# A nanobody against a Methylococcaceae DUF4288 protein

The target is a DUF4288 domain-containing protein from unclassified Methylococcaceae, possibly a single domain of it.

Target sequence: MVKHSEMLKIDGTYQIISAEAPVQLDNPVCDIDRETARQNALADAREDWGSDYSMVQYVLNKDMDAYDDICAMEKSAVYLEVLNEASSAWYPDFSMVKYSLEKDLEAYKDVQ

Starting nanobody (VHH) sequence: QVQLVESGGGSVQAGGSLRLSCAASGSIDVRMGLGWFRQAPGKEREGVAALLILYDYAYYANSVKGRFTVSLDNAKNTVYLQMNSLKPEDTALYYCAATYKPPSGLLGSESYDYWGQGTQVTVSA

This is the structural model for those sequences.
């Protein structure tokens, strides 16, 4: 449905920018295939850690564990609402996305 | 902006233990890098331990590996340095430090933006 296109963060949401159709992703993390997400996380880790290859690898592994955890969660309406806010703030830092998501979901459960 | 206040310093005989505390103003941000540094009289400040909170990653100077442990208590907004098997050469003014950016050197003082005033540790033979 969505062709290979560049992702761009617009007004706190990620959107695929394409001459054919702009599409807003329902799940801003899990609707992006894992390898594309990994490449984005790798680029982010390299920006932070440069030639410290051990730290780049460590951080990338943590980010991809977080991606997998995020995408294994039940995708309720509140999950999607909170995930969109977390992703708009932190994508592609999946460790931060997961942290923010879990913190806000726990707060939601505590006030029910 | 974060303010850091160290405590827990004191005098102890060699072989003893101390636990230093570093209280942060407000909540500790999970994105922070935290460091412990020390400076003995007439010497340059040196990094002792670092903690990357988000990744649960701790790094230590070779001189303290196996003896010192850095940890975080989120409920108390406090970072700890547990110092065991203390030696006279551990005598120094100990500082807590923080940064919001990945440090280019985890034990490099230039990578840290916020500093406490320090707490004295004195280890007698």
């Amino acid at each position: 449905m969505v062709k290979h296109s560049e992702m761009l963060k617009i007004d706190g949401t990620y959107q695929i920018i394409s001459a054919e159709a702009p599409v807003q992703l329902d799940n801003p993390v899990c609707d992006i295939d894992r390898e594309t997400a990994r490449q984005n996380a790798l680029a982010d880790a390299r920006e932070d850690w440069g030639s410290d290859y051990s730290m780049v690898q460590y951080v990338l592994n943590k980010d991809m564990d977080a991606y997998d955890d995020i995408c294994a969660m039940e995708k309720s309406a509140v999950y999607l609402e909170v995930l969109n806010e977390a992703s708009s703030a932190w994508y592609p830092d999946f460790s931060m996305v997961k942290y923010s998501l879990e913190k806000d979901l726990e707060a939601y459960k505590d006030v029910q | 902006q974060v303010q850091l206040v160290e405590s827990g310093g004191g005098s102890v005989q060699a072989g003893g233990s101390l636990r230093l505390s570093c209280a942060a103003s407000g909540s500790i941000d999970v994105r922070m890098g935290l460091g412990w540094f020390r400076q003995a009289p007439g010497k340059e400040r040196e990094g002792v331990a670092a903690l990357l909170i988000l990744y649960d990653y701790a790094y230590y100077a070779n001189s303290v590996k196996g003896r010192f442990t850095v940890s975080l208590d989120n409920a108390k907004n406090t970072v700890y340095l547990q110092m065991n098997s203390l030696k006279p050469e551990d005598t120094a003014l100990y500082y807590c430090a923080a940064t919001y950016k990945p440090p280019s050197g985890l034990l490099g003082s230039e990578s840290y933006d916020y500093w406490g005033q320090g707490t004295q540790v004195t280890v007698s033979a």

The site is mostly helical. The binder's CDR1 places Val30 against target Met96 and Tyr99, and Arg31 against target Trp90 and Met96. In CDR2, Leu52 meets target Trp49, Leu54 meets target Ser95 and Met96, and Tyr55 and Tyr57 cover a surface that includes target Met55, Tyr58, Val59 and Lys62. From CDR3, Pro102 lies against target Asp48 and Trp49, and Pro103 against that same tryptophan.

All structures, and all verdicts on whether an edit strengthens, weakens or maintains binding, come from computation rather than measurement. Each design is compared with the parent sequence, the best one up to that point. Numbering runs sequentially along each chain and follows no antibody scheme. Edits always refer to the binder.

## The CDR2 and CDR3 contacts

The edit p.Leu54Thr is strongly disfavored by the calculation. In the parent sequence, this CDR2 leucine rests against target Ser95 and Met96, whereas the threonine design has no reliable docking position. Threonine is shorter and more polar, so it probably cannot supply the nonpolar surface that suits the methionine.

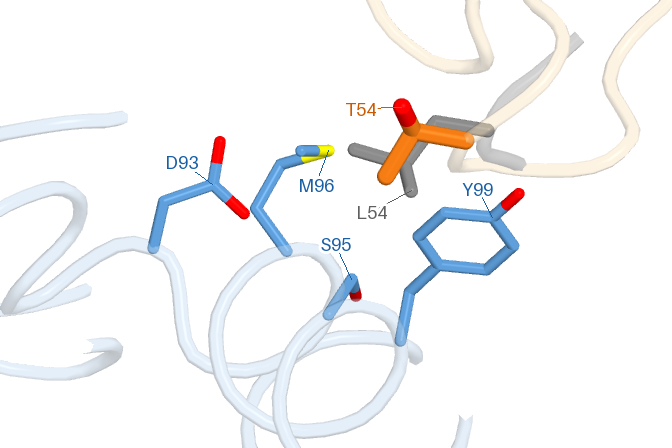
The edit p.Leu54Thr beside target Asp93, Ser95, Met96 and Tyr99, with the old side chain gray, the new one orange and target residues blue. Throughout, dashed lines are the polar contacts of just the one model drawn; the text follows the consensus of the predictions, so the two can differ.

With p.Ser104Pro, the modelled interface improves. The CDR3 serine makes no consistent contact, and the proline only grazes target Trp49. So light a touch explains little, but proline also restricts the backbone and may steady the loop. This design becomes the parent sequence, with binder Leu106 lying against target Trp49 and binder Pro102 and Pro103 just brushing it.

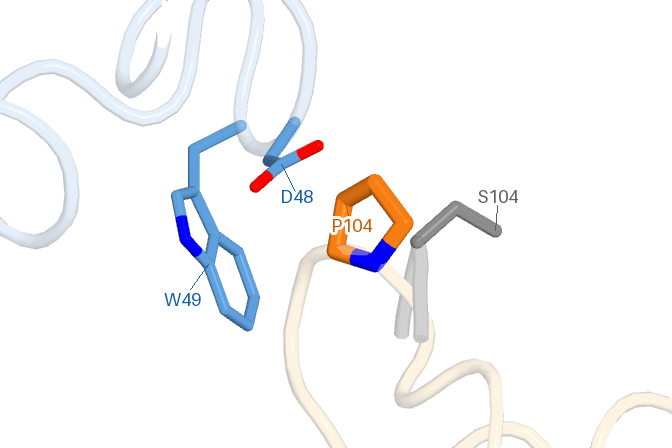
The edit p.Ser104Pro with target Asp48 and Trp49.

The combination p.Leu54Ser/p.Tyr55Arg/p.Pro103Val/p.Leu106Ser is predicted to be severely damaging, and no dependable complex emerges. In the parent sequence, binder Tyr55 makes a backbone hydrogen bond to target Tyr58 and lies against target Tyr58, Val59, Lys62 and Ser95. Arginine would bring a positive charge near that lysine, while the serines would remove hydrophobic bulk from target Met96 and Trp49. Any of these could contribute.

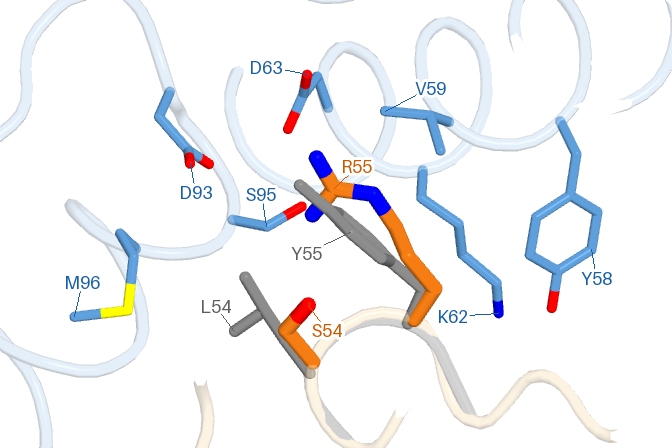
The edits p.Tyr55Arg/p.Leu54Ser, laid onto the parent pose, with target Tyr58, Val59, Lys62, Ser95 and Met96.

The conservative edit p.Leu106Ile is computed to be unfavorable. Both side chains rest on target Trp49, so the contacts do not explain the difference. Isoleucine branches closer to the backbone and may fit the indole ring or the CDR3 loop less comfortably.

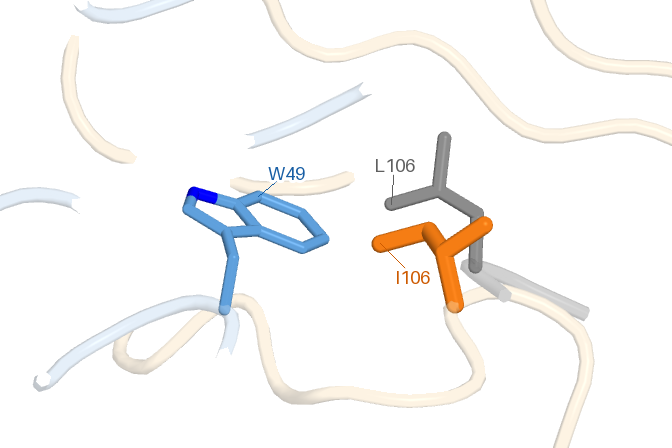
The edit p.Leu106Ile next to target Trp49.

Under p.Arg31Met/p.Tyr55Phe/p.Tyr57Leu/p.Pro104His, the modelled interface deteriorates sharply, leaving the binder's placement uncertain. The edits reach all three loops. They replace the arginine that meets target Trp90 and Met96, take the hydroxyl from binder Tyr55, remove the aromatic ring lying on target Met55 and Tyr58, and release the proline's hold on CDR3. Their separate effects cannot be told apart.

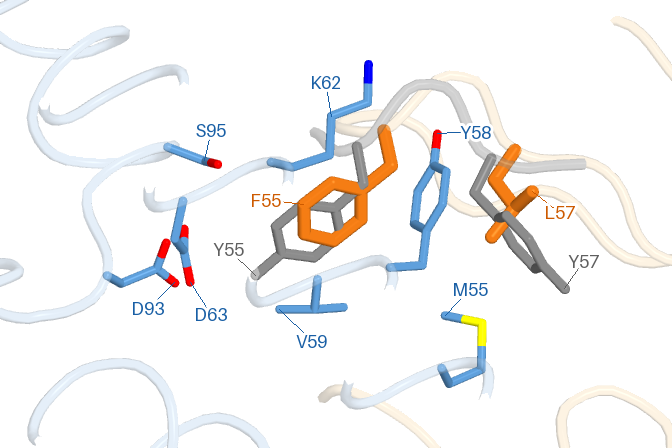
The edits p.Tyr55Phe/p.Tyr57Leu with target Met55, Tyr58, Val59, Lys62 and Ser95.

## Around target Trp49 and Tyr58

The edit p.Pro102Leu is predicted to be tolerated, with essentially no change. The proline only skims target Trp49, and the leucine finds no lasting contact. This CDR3 position seems to have little to lose in this setting, and the parent sequence is retained.

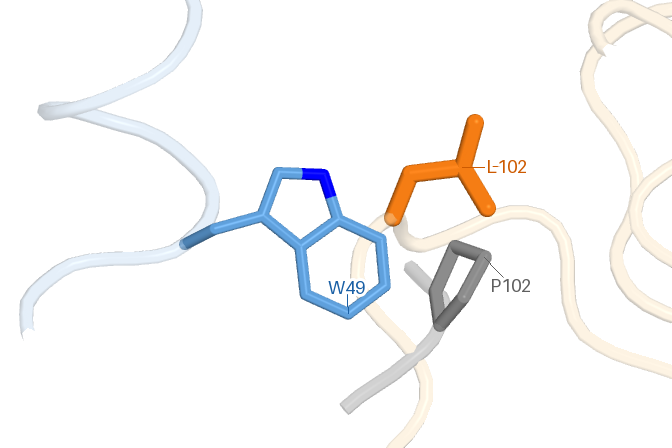
The edit p.Pro102Leu near target Trp49.

The calculation is likewise indifferent to p.Pro104Val. Valine gives up the proline's faint contact with target Trp49, and binder Leu106 also leaves that ring, but binder Pro102 settles against target Asp48 and Trp49. The loop appears to trade one set of contacts for another. Proline is therefore not uniquely suitable at binder position 104, although it stays in the parent sequence.

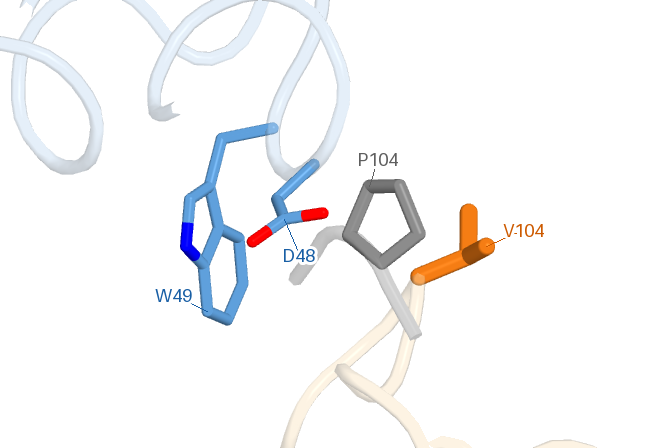
The edit p.Pro104Val with target Asp48 and Trp49.

The design p.Leu52Arg/p.Leu54Ala/p.Asp56Ser/p.Leu106Ile is computed to be highly unfavorable and yields no trustworthy pose. It puts a charge in place of a leucine on target Trp49, trims the leucine on target Ser95 and Met96, and alters binder Asp56, which makes a backbone hydrogen bond to target Tyr58. It also repeats the isoleucine edit that is disfavored alone, so several causes are plausible.

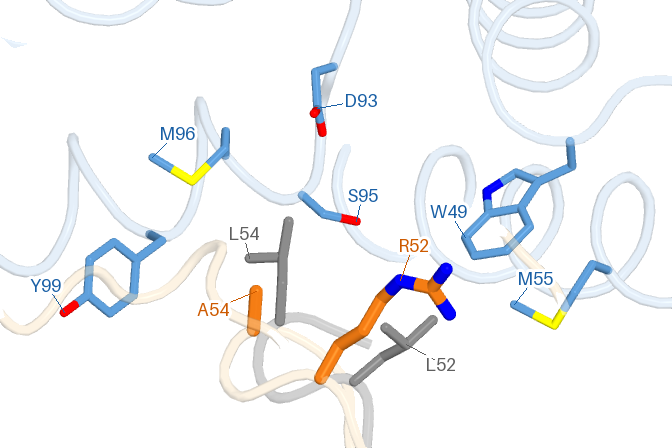
The edits p.Leu54Ala/p.Leu52Arg, superposed on the parent pose, with target Trp49, Met55, Ser95 and Met96.

On its own, p.Leu52Pro is heavily disfavored by the calculation. The CDR2 leucine sits against target Trp49, and with proline the model no longer settles on a binding mode. Proline has less reach and lacks a backbone NH, so the cause could be lost hydrophobic contact, a distorted start to CDR2, or both.

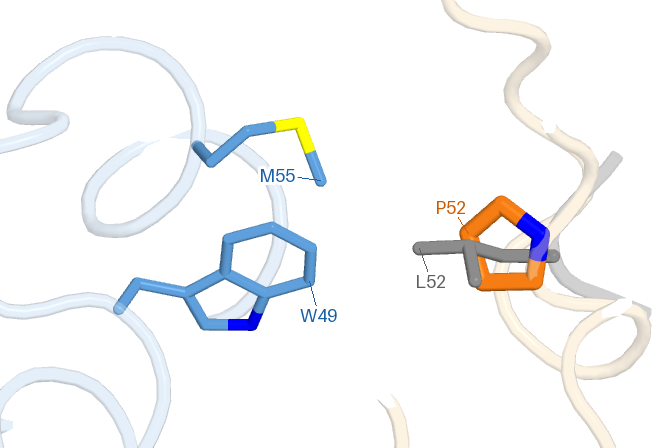
The edit p.Leu52Pro with target Trp49 and Met55.

The modelled interface also deteriorates greatly with p.Val30Met/p.Tyr55Gln/p.Tyr57Leu/p.Pro103Val, for which no convincing complex is found. Both CDR2 tyrosines lose their rings, which in the parent sequence offer broad surfaces to the region around target Tyr58. Methionine also needs more room than valine beside target Met96 and Tyr99, and binder position 103 loses the proline that brushes target Trp49. Losing the aromatic pair is a reasonable but unproven explanation.

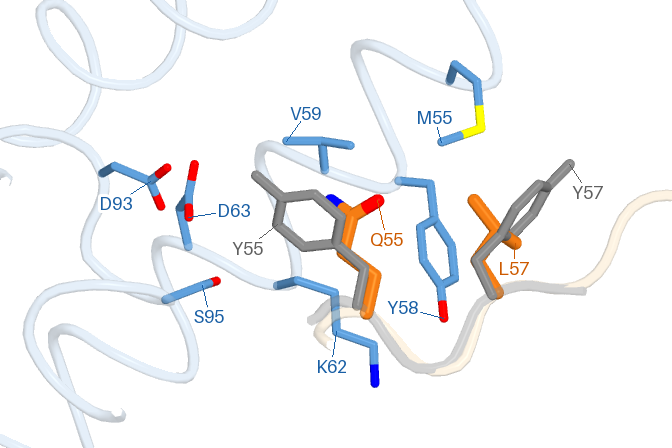
The edits p.Tyr55Gln/p.Tyr57Leu, placed on the parent pose, with target Met55, Tyr58, Val59, Lys62 and Ser95.

## CDR3 and neighboring loop positions

The set p.Ile53Pro/p.Lys101Arg/p.Pro102Leu/p.Ser109Pro is computed to be neutral. Binder positions 53, 101 and 109 have no persistent target contact before or after. Here Leu102 does rest on target Trp49, which the proline only skims, but the closer contact brings no net gain and the parent sequence stays.

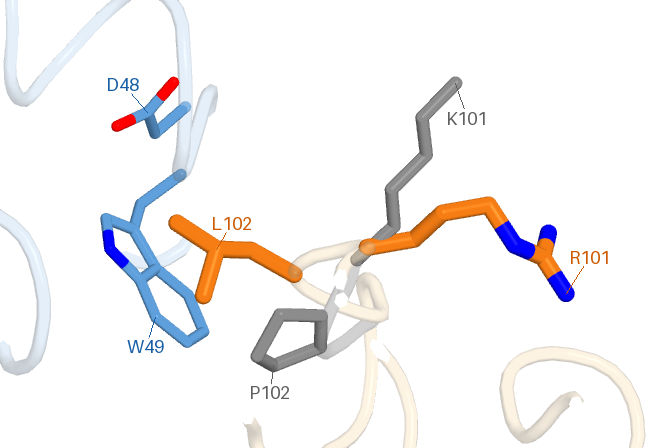
The edits p.Pro102Leu/p.Lys101Arg with target Asp48 and Trp49.

The related set p.Ile53Pro/p.Pro102Leu/p.Pro103Glu/p.Ser109Pro is predicted to be advantageous. Binder Leu102 again lies on target Trp49, and Glu103 lightly touches target Asp48 and Trp49, where proline brushes only the tryptophan. The unedited binder Pro104 now sits firmly against target Trp49 and Asp52, while the new prolines make no stable contact.

This design differs from the previous one in having Glu103 and keeping Lys101, so neither difference is isolated. Glutamate offers no charge attraction to an aspartate, and a better seating of CDR3 is the more likely explanation. All four edits pass into the parent sequence.

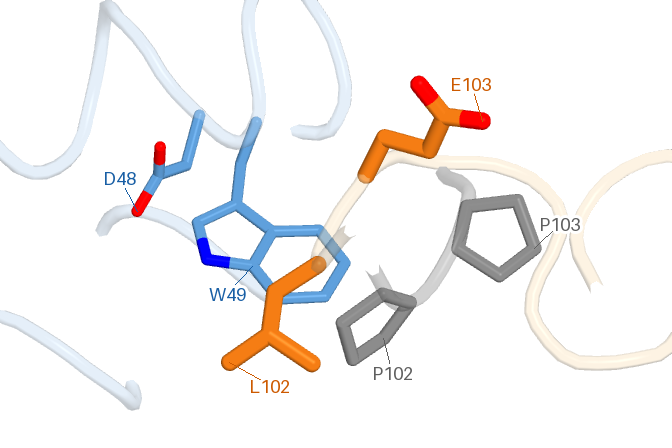
The edits p.Pro102Leu/p.Pro103Glu with target Asp48 and Trp49.

## CDR1 and the surface around target Met96

The design p.Arg31Tyr/p.Leu54Lys/p.Tyr55Asp/p.Leu106Tyr is predicted to be very damaging and cannot be placed reliably on the target. Lysine would put a charge where leucine meets target Met96. Aspartate might in principle pair with target Lys62, but lacks the ring that covers that residue and target Val59 and Ser95. The new tyrosines also reshape the contacts with target Trp90 and Trp49, so no single edit can be blamed.

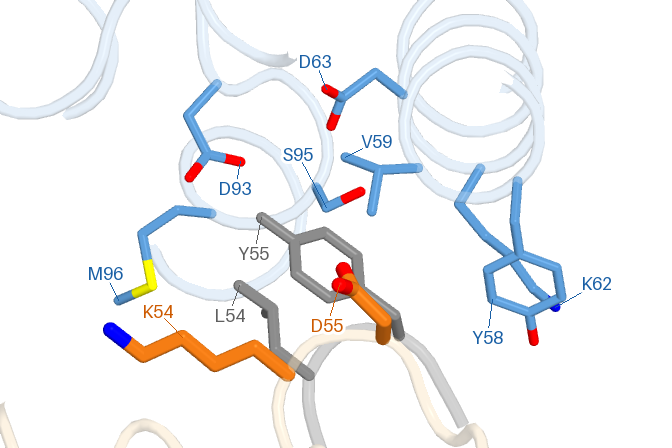
The edits p.Tyr55Asp/p.Leu54Lys, overlaid on the parent pose, with target Tyr58, Val59, Lys62, Ser95 and Met96.

The calculation strongly disfavors p.Arg31His/p.Leu54Tyr/p.Leu102Ile/p.Pro104Asn, again without a credible pose. Both edited residues that meet target Met96 become rings, one shorter than the original arginine and one bulkier than the original leucine. In CDR3, the edits disturb the leucine on target Trp49 and the proline on target Trp49 and Asp52. Tyrosine may crowd binder position 54, though the accompanying edits leave this open.

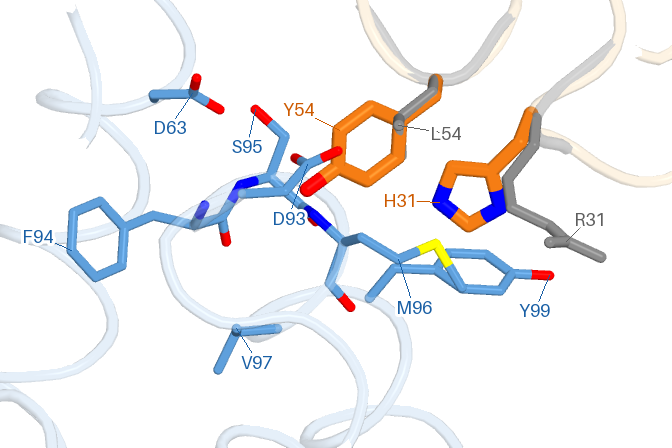
The edits p.Leu54Tyr/p.Arg31His, laid onto the parent pose, with target Asp93, Phe94, Ser95, Met96 and Tyr99.

The single edit p.Arg31Val is computed to be very unfavorable. Valine keeps the contact with target Met96 but no longer reaches target Trp90. The effect extends to CDR3, where binder Leu102 leaves target Trp49 and binder Pro104 leaves target Asp52. Arginine's long chain and flat, charged tip suit a tryptophan ring, and this contact may help orient the whole binder.

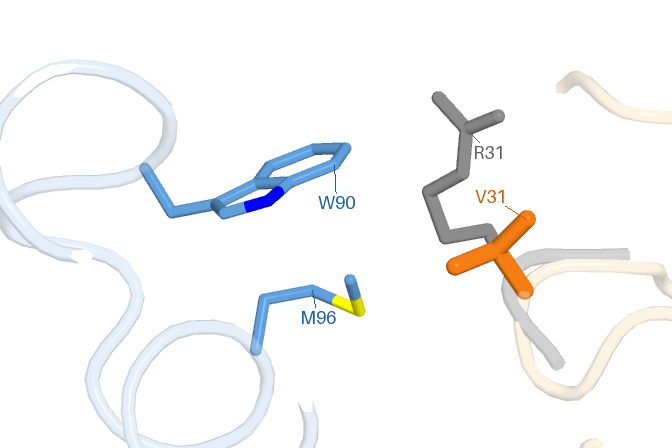
The edit p.Arg31Val with target Trp90 and Met96.

The combination p.Gly33Thr/p.Ala58Thr/p.Lys101Arg/p.Ser111Asn is favored by the calculation and becomes the parent sequence. None of these positions, spread over the three loops, contacts the target consistently before or after. The unedited binder Leu102, however, gains contact with target Asp48. The edits may act indirectly by supporting the loops, but the contacts do not show which one matters.

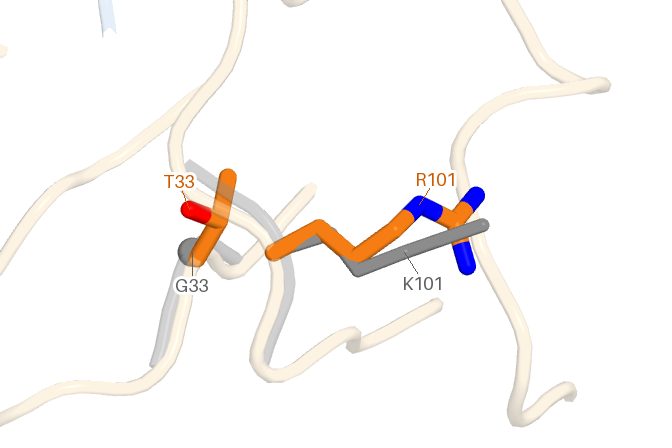
The edits p.Gly33Thr/p.Lys101Arg, with no target residue close enough to be drawn.

## The resulting complex

This last design is the best overall. It is predicted to bind far better than the starting nanobody, and its interface is modelled with confidence. It carries p.Gly33Thr/p.Ile53Pro/p.Ala58Thr/p.Lys101Arg/p.Pro102Leu/p.Pro103Glu/p.Ser104Pro/p.Ser109Pro/p.Ser111Asn.

Final sequence: QVQLVESGGGSVQAGGSLRLSCAASGSIDVRMTLGWFRQAPGKEREGVAALLPLYDYTYYANSVKGRFTVSLDNAKNTVYLQMNSLKPEDTALYYCAATYRLEPGLLGPENYDYWGQGTQVTVSA

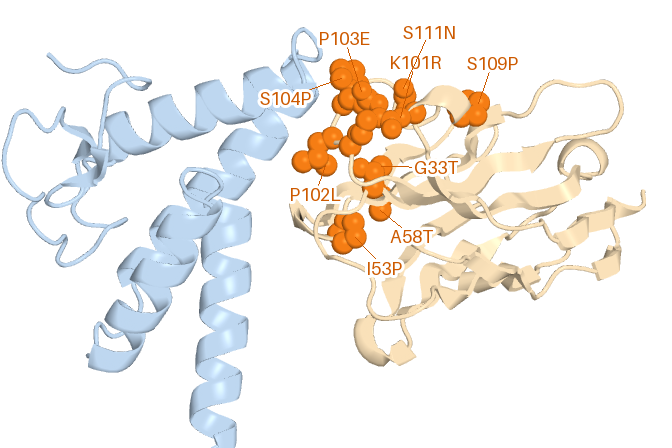
The whole final complex, with the target pale blue, the binder pale orange and side chains that differ from the start as orange spheres.

## What the target wants

The predictions favor keeping the original CDR1 and CDR2 contacts. Single edits support a long arginine at binder position 31 for target Trp90 and Met96, leucine at 54 for target Ser95 and Met96, and leucine at 52 for target Trp49. They also favor keeping binder Val30 on target Met96 and Tyr99, and the aromatic Tyr55 and Tyr57 with Asp56 around target Tyr58, though these are changed only in combinations.

The computed gains come from CDR3 and from positions that do not touch the target. The favored arrangement surrounds target Trp49 with nonpolar side chains: binder Leu102, which also meets target Asp48, binder Pro104, which also meets target Asp52, and binder Leu106. The predictions argue against shortening binder Arg31, making Leu54 smaller or polar, putting proline at 52, exchanging Leu106 for isoleucine, or replacing several of these CDR1 and CDR2 contact residues at once.